# An antibody Fv against a Brevibacillus Pleckstrin homology domain

## The starting design

The starting design is an antibody Fv set against a bacterial Pleckstrin homology domain-containing protein from Brevibacillus. Every structure and change in binding described here is a computer prediction, not a measurement.

Target: MDVSRTIQFGPSECTLALSGWRAVIAFENRITMPYRFIKHVQVDSFTPEPGTLRMPGTEIPFSSTYAGRFLYGNDWYFLSFERTNHLLLLDLEGHAKYRKIVVQVENPTEIAVTLQQHLLAQHE

Starting Fv: VH: EVQLQQSGTVLARPGASVKMSCEASGYSYTISLTHWLKKRPGQGLEWIGTINPKTGFTSYNQRFKGKAKLTAVTSTSTAYMELSSLTNEDSAVYYCTRFDFDPRTEYENFYWGQGTTLTVSS VL: DIQMTQTTSSLSASLGDRVTISCRASQDIGKWLTWYQQKPDGTVKLLIYYTDRLESGVPSRFSGSGSGTDYSLTISNLEQEDVANYFCQQLFYLPLTFGGGTKLEIK

Modelled complex:
Amino acid sequence: MDVSRTIQFGPSECTLALSGWRAVIAFENRITMPYRFIKHVQVDSFTPEPGTLRMPGTEIPFSSTYAGRFLYGNDWYFLSFERTNHLLLLDLEGHAKYRKIVVQVENPTEIAVTLQQHLLAQHE
Amino acid sequence: EVQLQQSGTVLARPGASVKMSCEASGYSYTISLTHWLKKRPGQGLEWIGTINPKTGFTSYNQRFKGKAKLTAVTSTSTAYMELSSLTNEDSAVYYCTRFDFDPRTEYENFYWGQGTTLTVSS
Amino acid sequence: DIQMTQTTSSLSASLGDRVTISCRASQDIGKWLTWYQQKPDGTVKLLIYYTDRLESGVPSRFSGSGSGTDYSLTISNLEQEDVANYFCQQLFYLPLTFGGGTKLEIK
Repeated sequence: MDVSRTIQFGPSECTLALSGWRAVIAFENRITMPYRFIKHVQVDSFTPEPGTLRMPGTEIPFSSTYAGRFLYGNDWYFLSFERTNHLLLLDLEGHAKYRKIVVQVENPTEIAVTLQQHLLAQHE
Repeated sequence: EVQLQQSGTVLARPGASVKMSCEASGYSYTISLTHWLKKRPGQGLEWIGTINPKTGFTSYNQRFKGKAKLTAVTSTSTAYMELSSLTNEDSAVYYCTRFDFDPRTEYENFYWGQGTTLTVSS
Repeated sequence: DIQMTQTTSSLSASLGDRVTISCRASQDIGKWLTWYQQKPDGTVKLLIYYTDRLESGVPSRFSGSGSGTDYSLTISNLEQEDVANYFCQQLFYLPLTFGGGTKLEIK
């Protein structure tokens, strides 16, 4: 089980926690996301088009590895993955740092379902 | 094999600024990060900050924000650290290290410079 | 911040001995632990990363072990060239933190 990336669920927010080299190369230990800022949750592929993502995040040549904060158009994305499929995608609105989170986690479908349950509880 | 060569000993007065360098030589296939560390007598090593030399992105230890500024020049494979508003507390040996890694194999290496001694005195 | 503690600051041993140097973290660091050797001339090299992975070119008499908060470096068949300061570092998350070191001397 890879625990280098985990989603921790609190009552009003969830947290993406990074550890090991994934935290170091992304320059980020934790990203806290209040549920009220999470607008969409999906499990899908994400393949950055060449030249569409801009620094300062880490991109590894000849691999599908992306780590850290990237400027895409006028929006800041946080990326943390080593493959482009089965990724957890979170669209955020109102978050202080990021418009979108794209992260490789264990059991992304299970996490997405759990997130949706929390989001529904927030909107009632 | 990577070797890191740091600039020489610096003597400085309080209030001044100093810029020290860390030049890498040798061949590397991987993405690398440059860390800067402080070592004072009788104290352990402190992490000052990290720079990605390809992108220029930096992360600083909160204790060194405003004190240290990290930059890098990719064409010369040289990282720099500037320390400002020097005090006696800044007297230390400063190391650069290079963390190289391959995420597919999880291979890691850490290379160390020889250290730069800074002495701040009136 | 994660505190890294090496309770033994110095250690004397004889040639051929087996020595063990301990490192304790203030929280679980998931085996993200690195060991360094600093020779008397000040040069530092990586010995072991990720608790027990031996770096290329490091003699097999060096080994690492541990999990959670407790980690060890073992040197078997001690040689004169092993006179050095040995310190650990966690790579679990930022800020990076280091043990205080253990100086190894030969009697």

The prefixes H: and L: mark the heavy and light chains, each numbered sequentially. Unprefixed residues belong to the target.

The Fv covers a short helix containing Trp21, Val24 and Ile25, along with the flanking loops. CDR-H2 surrounds Phe27, while H:Ile31 and H:Pro103 rest on strand residues around Ile60. The light chain meets the stretch from Ser19 to Asn29.

Each candidate is made from and compared with the parent, the best design so far. Swaps carry forward only when a candidate becomes the parent.

## CDR-H2 and CDR-L3

H:F57R/L:F92I/L:Y93E underperforms in silico. H:Arg57 keeps the phenylalanine's contacts with Phe27 and Pro56 but brings a positive charge near Arg69. L:Ile92 preserves the Ser19 contact and the backbone hydrogen bond to Gly20, whereas L:Glu93 only grazes Asn29, which the tyrosine lies against. Repulsion and lost packing are both plausible causes.

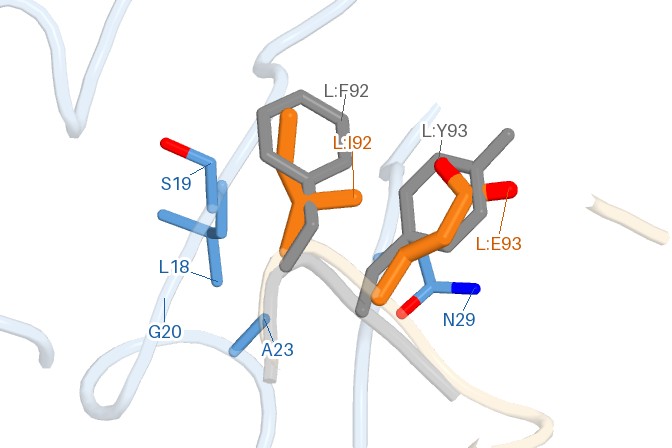
L:F92I and L:Y93E near Ser19, Gly20 and Asn29, with old side chains gray, new ones orange and target residues blue. Dashes in these pictures mark polar contacts in a single prediction; the text goes by what most predictions agree on, which may be fewer bonds.

With H:I51V, predicted binding is essentially unchanged. The isoleucine only brushes Phe27 and the shorter valine makes no lasting contact, so there is apparently little to lose.

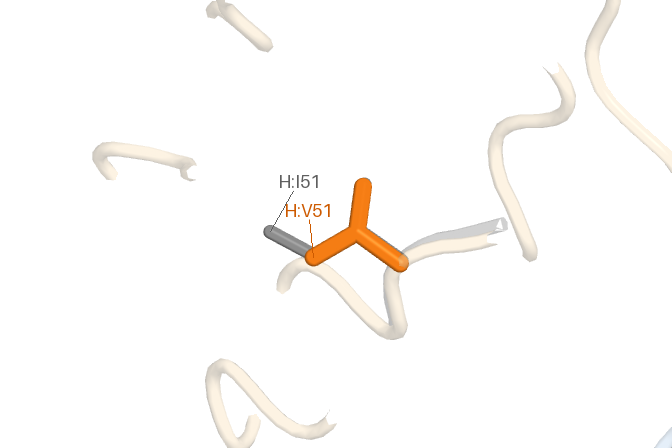
H:I51V, with no target residue near enough to be drawn.

H:F57E is favored by the calculation and becomes the parent. Glutamate still lies against Phe27 and Pro56, and it adds a salt bridge to Arg69. H:Thr30 also gains contact with Ile60. Charge complementarity is the likely benefit, consistent with the poorer showing of the candidate carrying arginine here.

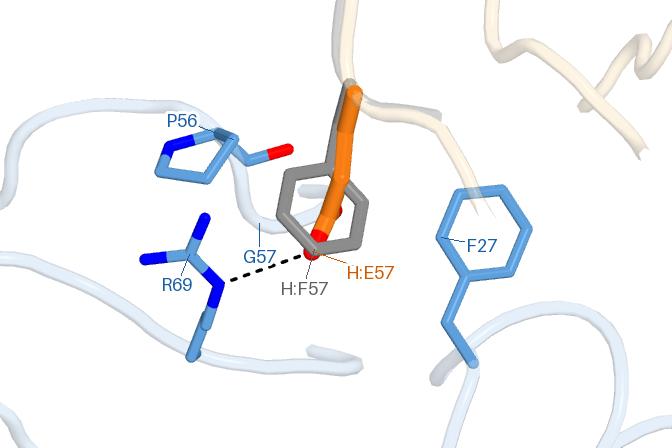
H:F57E with Phe27, Pro56, Gly57 and Arg69.

## Trp21 and the neighboring strands

Computed binding goes down sharply with H:T30D/H:P103L/L:W32S. H:Asp30 gives up the threonine's contact with Ile60, while H:Leu103 retains the proline's partners, Trp21, Ile60 and Thr65. L:Ser32 scarcely reaches Gly20, whereas the tryptophan covers both Gly20 and Trp21. H:Phe99 loses Trp21 as well. Stripping nonpolar cover from Trp21 may be the main cost, though no swap is tested alone.

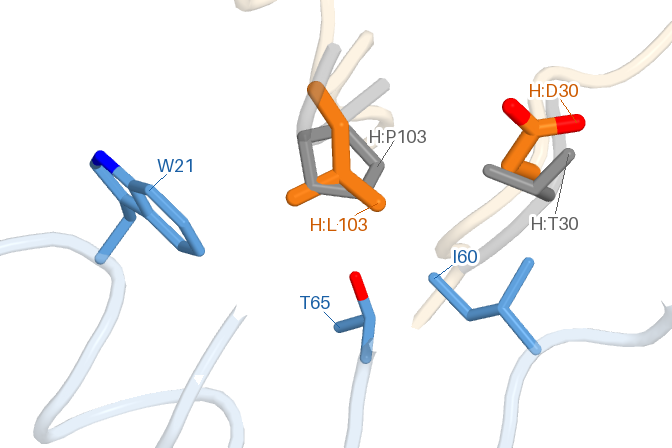
H:P103L and H:T30D with Trp21, Ile60 and Thr65.

H:E108Q is disfavored by the calculation. Both side chains sit at the fringe of Trp21, so the contacts do not explain why removing this CDR-H3 charge matters.

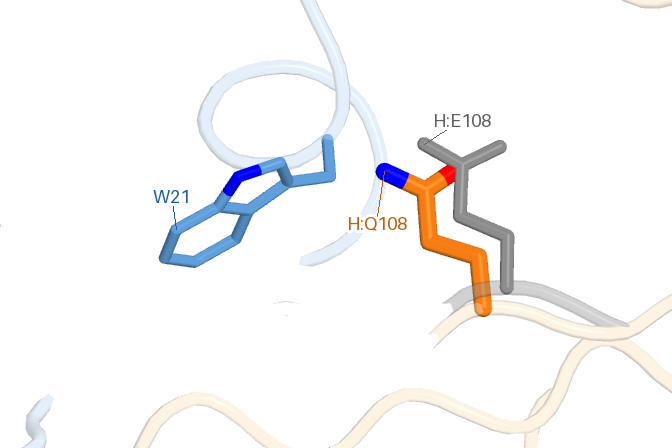
H:E108Q beside Trp21.

Predicted binding is reduced by H:E106P. The glutamate lightly touches Trp21 and Arg22, while proline holds no contact. L:Trp32 gains Ser19, and H:Thr30 loses Ile60. Removing an acid near Arg22, or constraining the CDR-H3 backbone, could account for the decline.

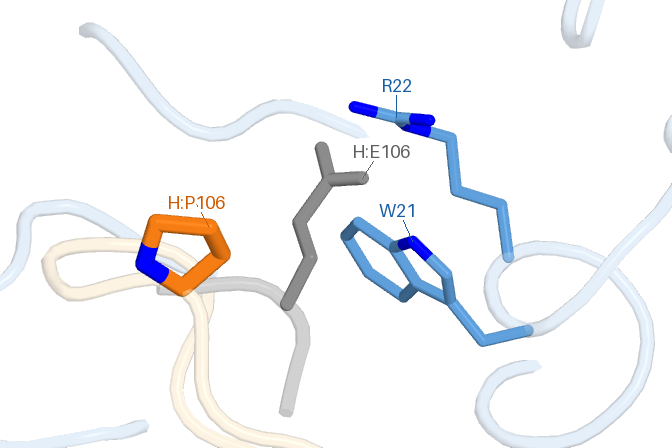
H:E106P with Trp21 and Arg22.

H:N52G underperforms its parent in silico. The asparagine in CDR-H2 rests on Phe27 and hydrogen-bonds to Thr58. Glycine, lacking a side chain, loses the bond and most of the packing, which probably explains the result. The H:Thr30 contact with Ile60 also disappears.

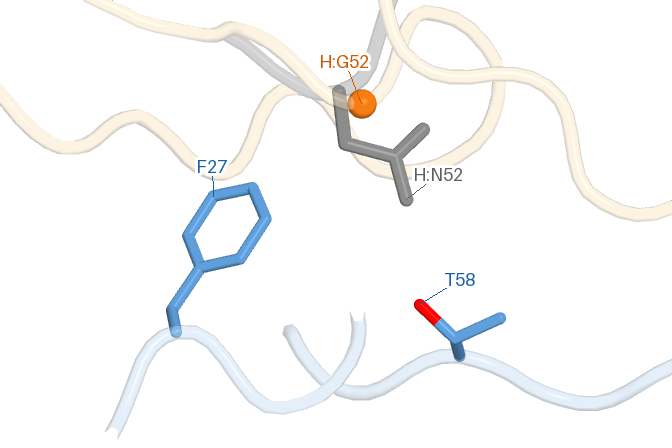
H:N52G with Phe27 and Thr58.

With H:F101I, computed binding goes up, and this candidate becomes the parent. Both residues contact Trp21, but with isoleucine, H:Glu106 also packs against and hydrogen-bonds to that tryptophan, and L:Leu91 reaches it too. The smaller side chain may let its neighbors close in. H:Thr30 again loses Ile60, suggesting that this contact is dispensable.

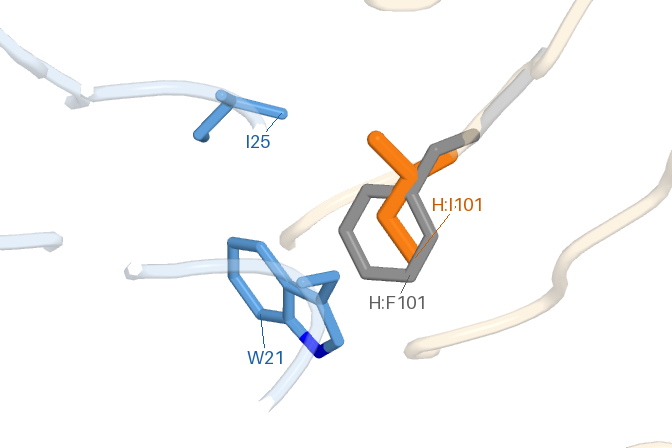
H:F101I with Trp21 and Ile25.

H:I31M leaves predicted binding about level. Methionine occupies the same patch of Ile25, Thr58 and Ile60 as isoleucine, so this CDR-H1 site seems tolerant of different hydrophobic shapes.

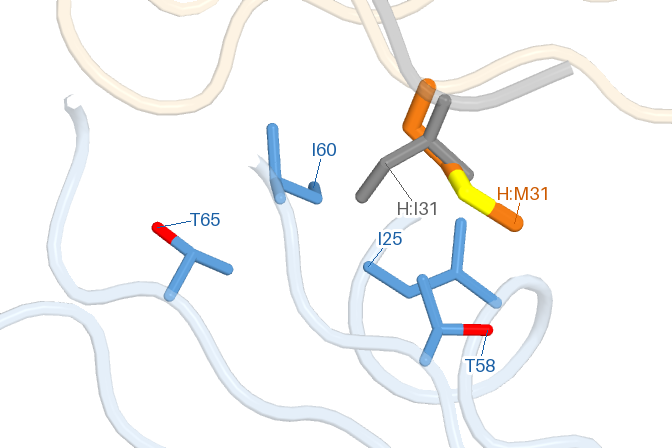
H:I31M with Ile25, Thr58, Ile60 and Thr65.

## Val24, Phe27 and the surrounding rim

H:T50K is strongly disfavored by the calculation. Lysine keeps the threonine's Phe27 contact, reaches Val24 and hydrogen-bonds to its backbone. H:Phe99 gains Val24 and L:Leu91 gains Gly20, but the hydrogen bond from H:Glu106 to Trp21 is lost. Burying a long, charged side chain among nonpolar residues probably costs more than the added contacts return.

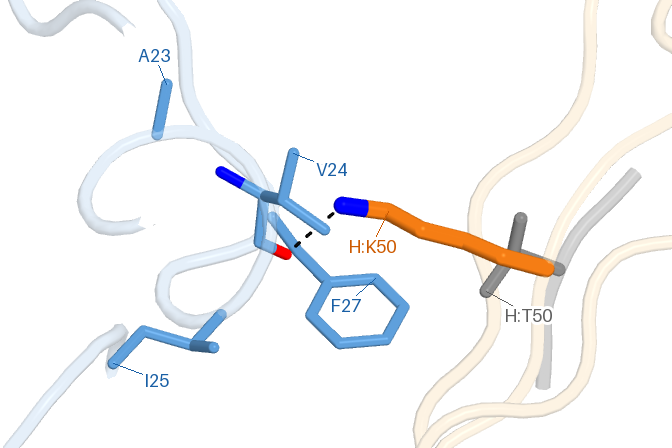
H:T50K with Ala23, Val24, Ile25 and Phe27.

L:L94P sends computed binding down steeply. The leucine sits against Val24, whereas proline has no stable contact, and H:Glu106 again loses its bond to Trp21. Proline likely removes useful hydrophobic packing and may also distort CDR-L3.

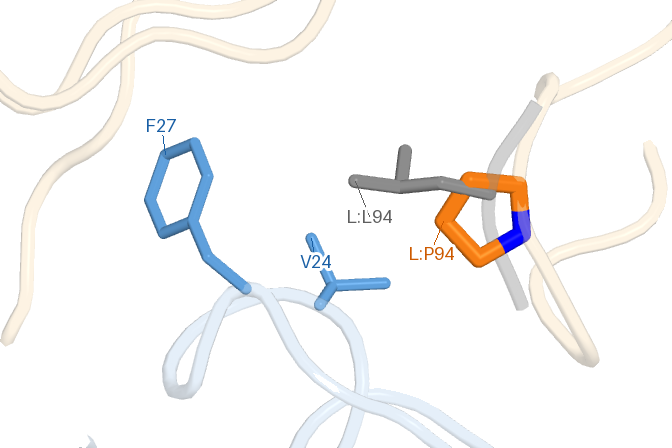
L:L94P with Val24 and Phe27.

For H:Y29G/H:P103E/L:Y93D, predicted binding is reduced. Position H:29 makes no sustained contact with either side chain. H:Glu103 keeps Trp21 and Thr65 and hydrogen-bonds to the latter, but trades Ile60 for the like-charged Glu82. L:Asp93 replaces tyrosine packing on Asn29 with a hydrogen bond. The new bonds may not offset the lost packing and charge repulsion, and glycine could loosen CDR-H1. These effects cannot be separated.

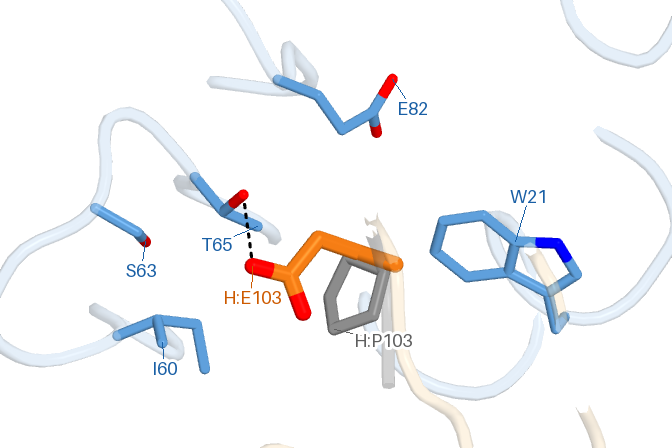
H:P103E with Trp21, Ile60, Ser63, Thr65 and Glu82.

H:T58S makes no appreciable difference to computed binding. Threonine and serine both merely skim Phe27, so the missing methyl group appears unimportant.

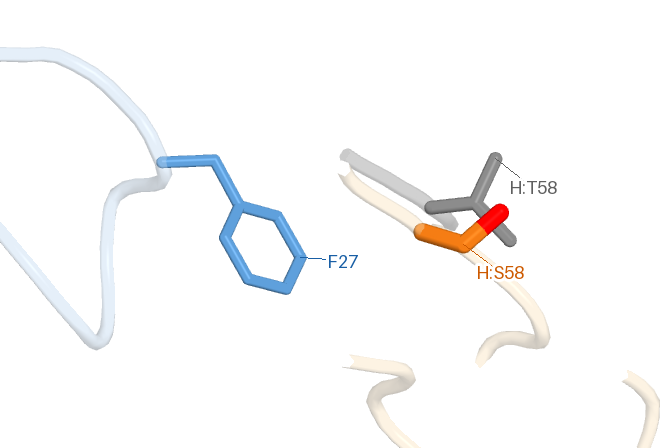
H:T58S beside Phe27.

H:I31F/H:T58L/L:L91F outperforms the parent in silico and replaces it. H:Phe31 keeps Ile25, Thr58 and Ile60, and H:Leu58 remains marginal to Phe27. L:Phe91 adds Gly20 to the leucine's contacts with Trp21 and Val24. Nearby, L:Trp32 gains a hydrogen bond to Ser19, and L:Tyr93 settles against Ala23 and Val24. The new contacts suggest a closer light-chain fit, but credit cannot be assigned to one swap.

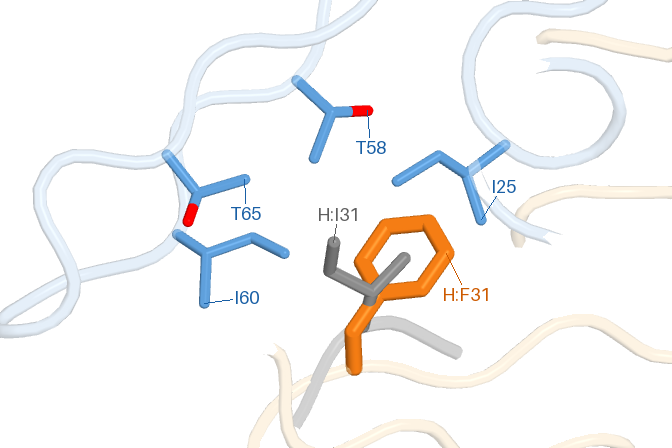
H:I31F with Ile25, Thr58, Ile60 and Thr65.

## The resulting interface

The best design carries H:I31F/H:F57E/H:T58L/H:F101I/L:L91F. Its predicted binding is greatly improved over the start, and the interface is modelled with confidence.

Final Fv: VH: EVQLQQSGTVLARPGASVKMSCEASGYSYTFSLTHWLKKRPGQGLEWIGTINPKTGELSYNQRFKGKAKLTAVTSTSTAYMELSSLTNEDSAVYYCTRFDIDPRTEYENFYWGQGTTLTVSS VL: DIQMTQTTSSLSASLGDRVTISCRASQDIGKWLTWYQQKPDGTVKLLIYYTDRLESGVPSRFSGSGSGTDYSLTISNLEQEDVANYFCQQFFYLPLTFGGGTKLEIK

In this model, H:Glu106 forms a salt bridge with Arg22, and L:Tyr93 hydrogen-bonds to the backbone of Phe27 and Glu28. H:Glu57 still contacts Phe27 and Pro56, although its salt bridge to Arg69 is no longer evident.

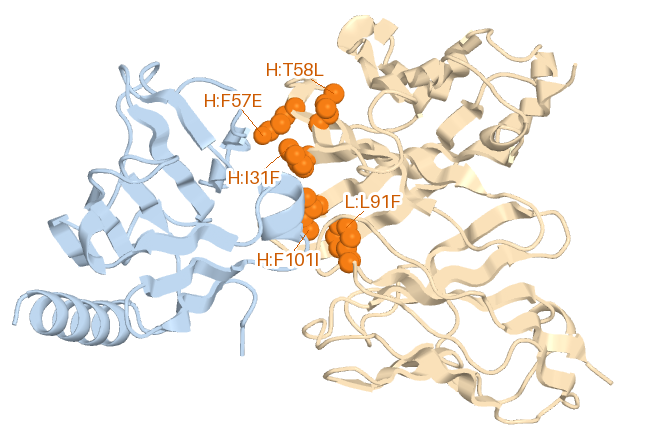
The final complex, with the target pale blue, the binder pale orange and side chains that differ from the start as orange spheres.

## What the target wants

The predictions favor close, largely nonpolar cover of Trp21, Val24 and Phe27. Trp21 is enclosed by H:Phe99, H:Ile101, H:Pro103, L:Trp32 and L:Phe91, with isoleucine preferred to phenylalanine at H:101. The Val24 and Phe27 surface takes leucines at H:33 and L:94, a small uncharged residue at H:50 and tyrosine at L:93. A sizeable hydrophobic residue at H:31 covers Ile60, and H:Asn52 supplies a hydrogen bond to Thr58.

Glutamate is favored at H:57 near Arg69, at H:106 near Arg22 and, for unclear reasons, at H:108. Positions H:51 and H:58 tolerate conservative swaps.

The calculations argue most strongly against lysine at H:50 and proline at L:94, and also against glycine at H:52 and proline at H:106. With less certainty, since these swaps appear only in combinations, they discourage shrinking L:Trp32, replacing L:Tyr93 with an acid, and placing like charges near Arg69 or Glu82.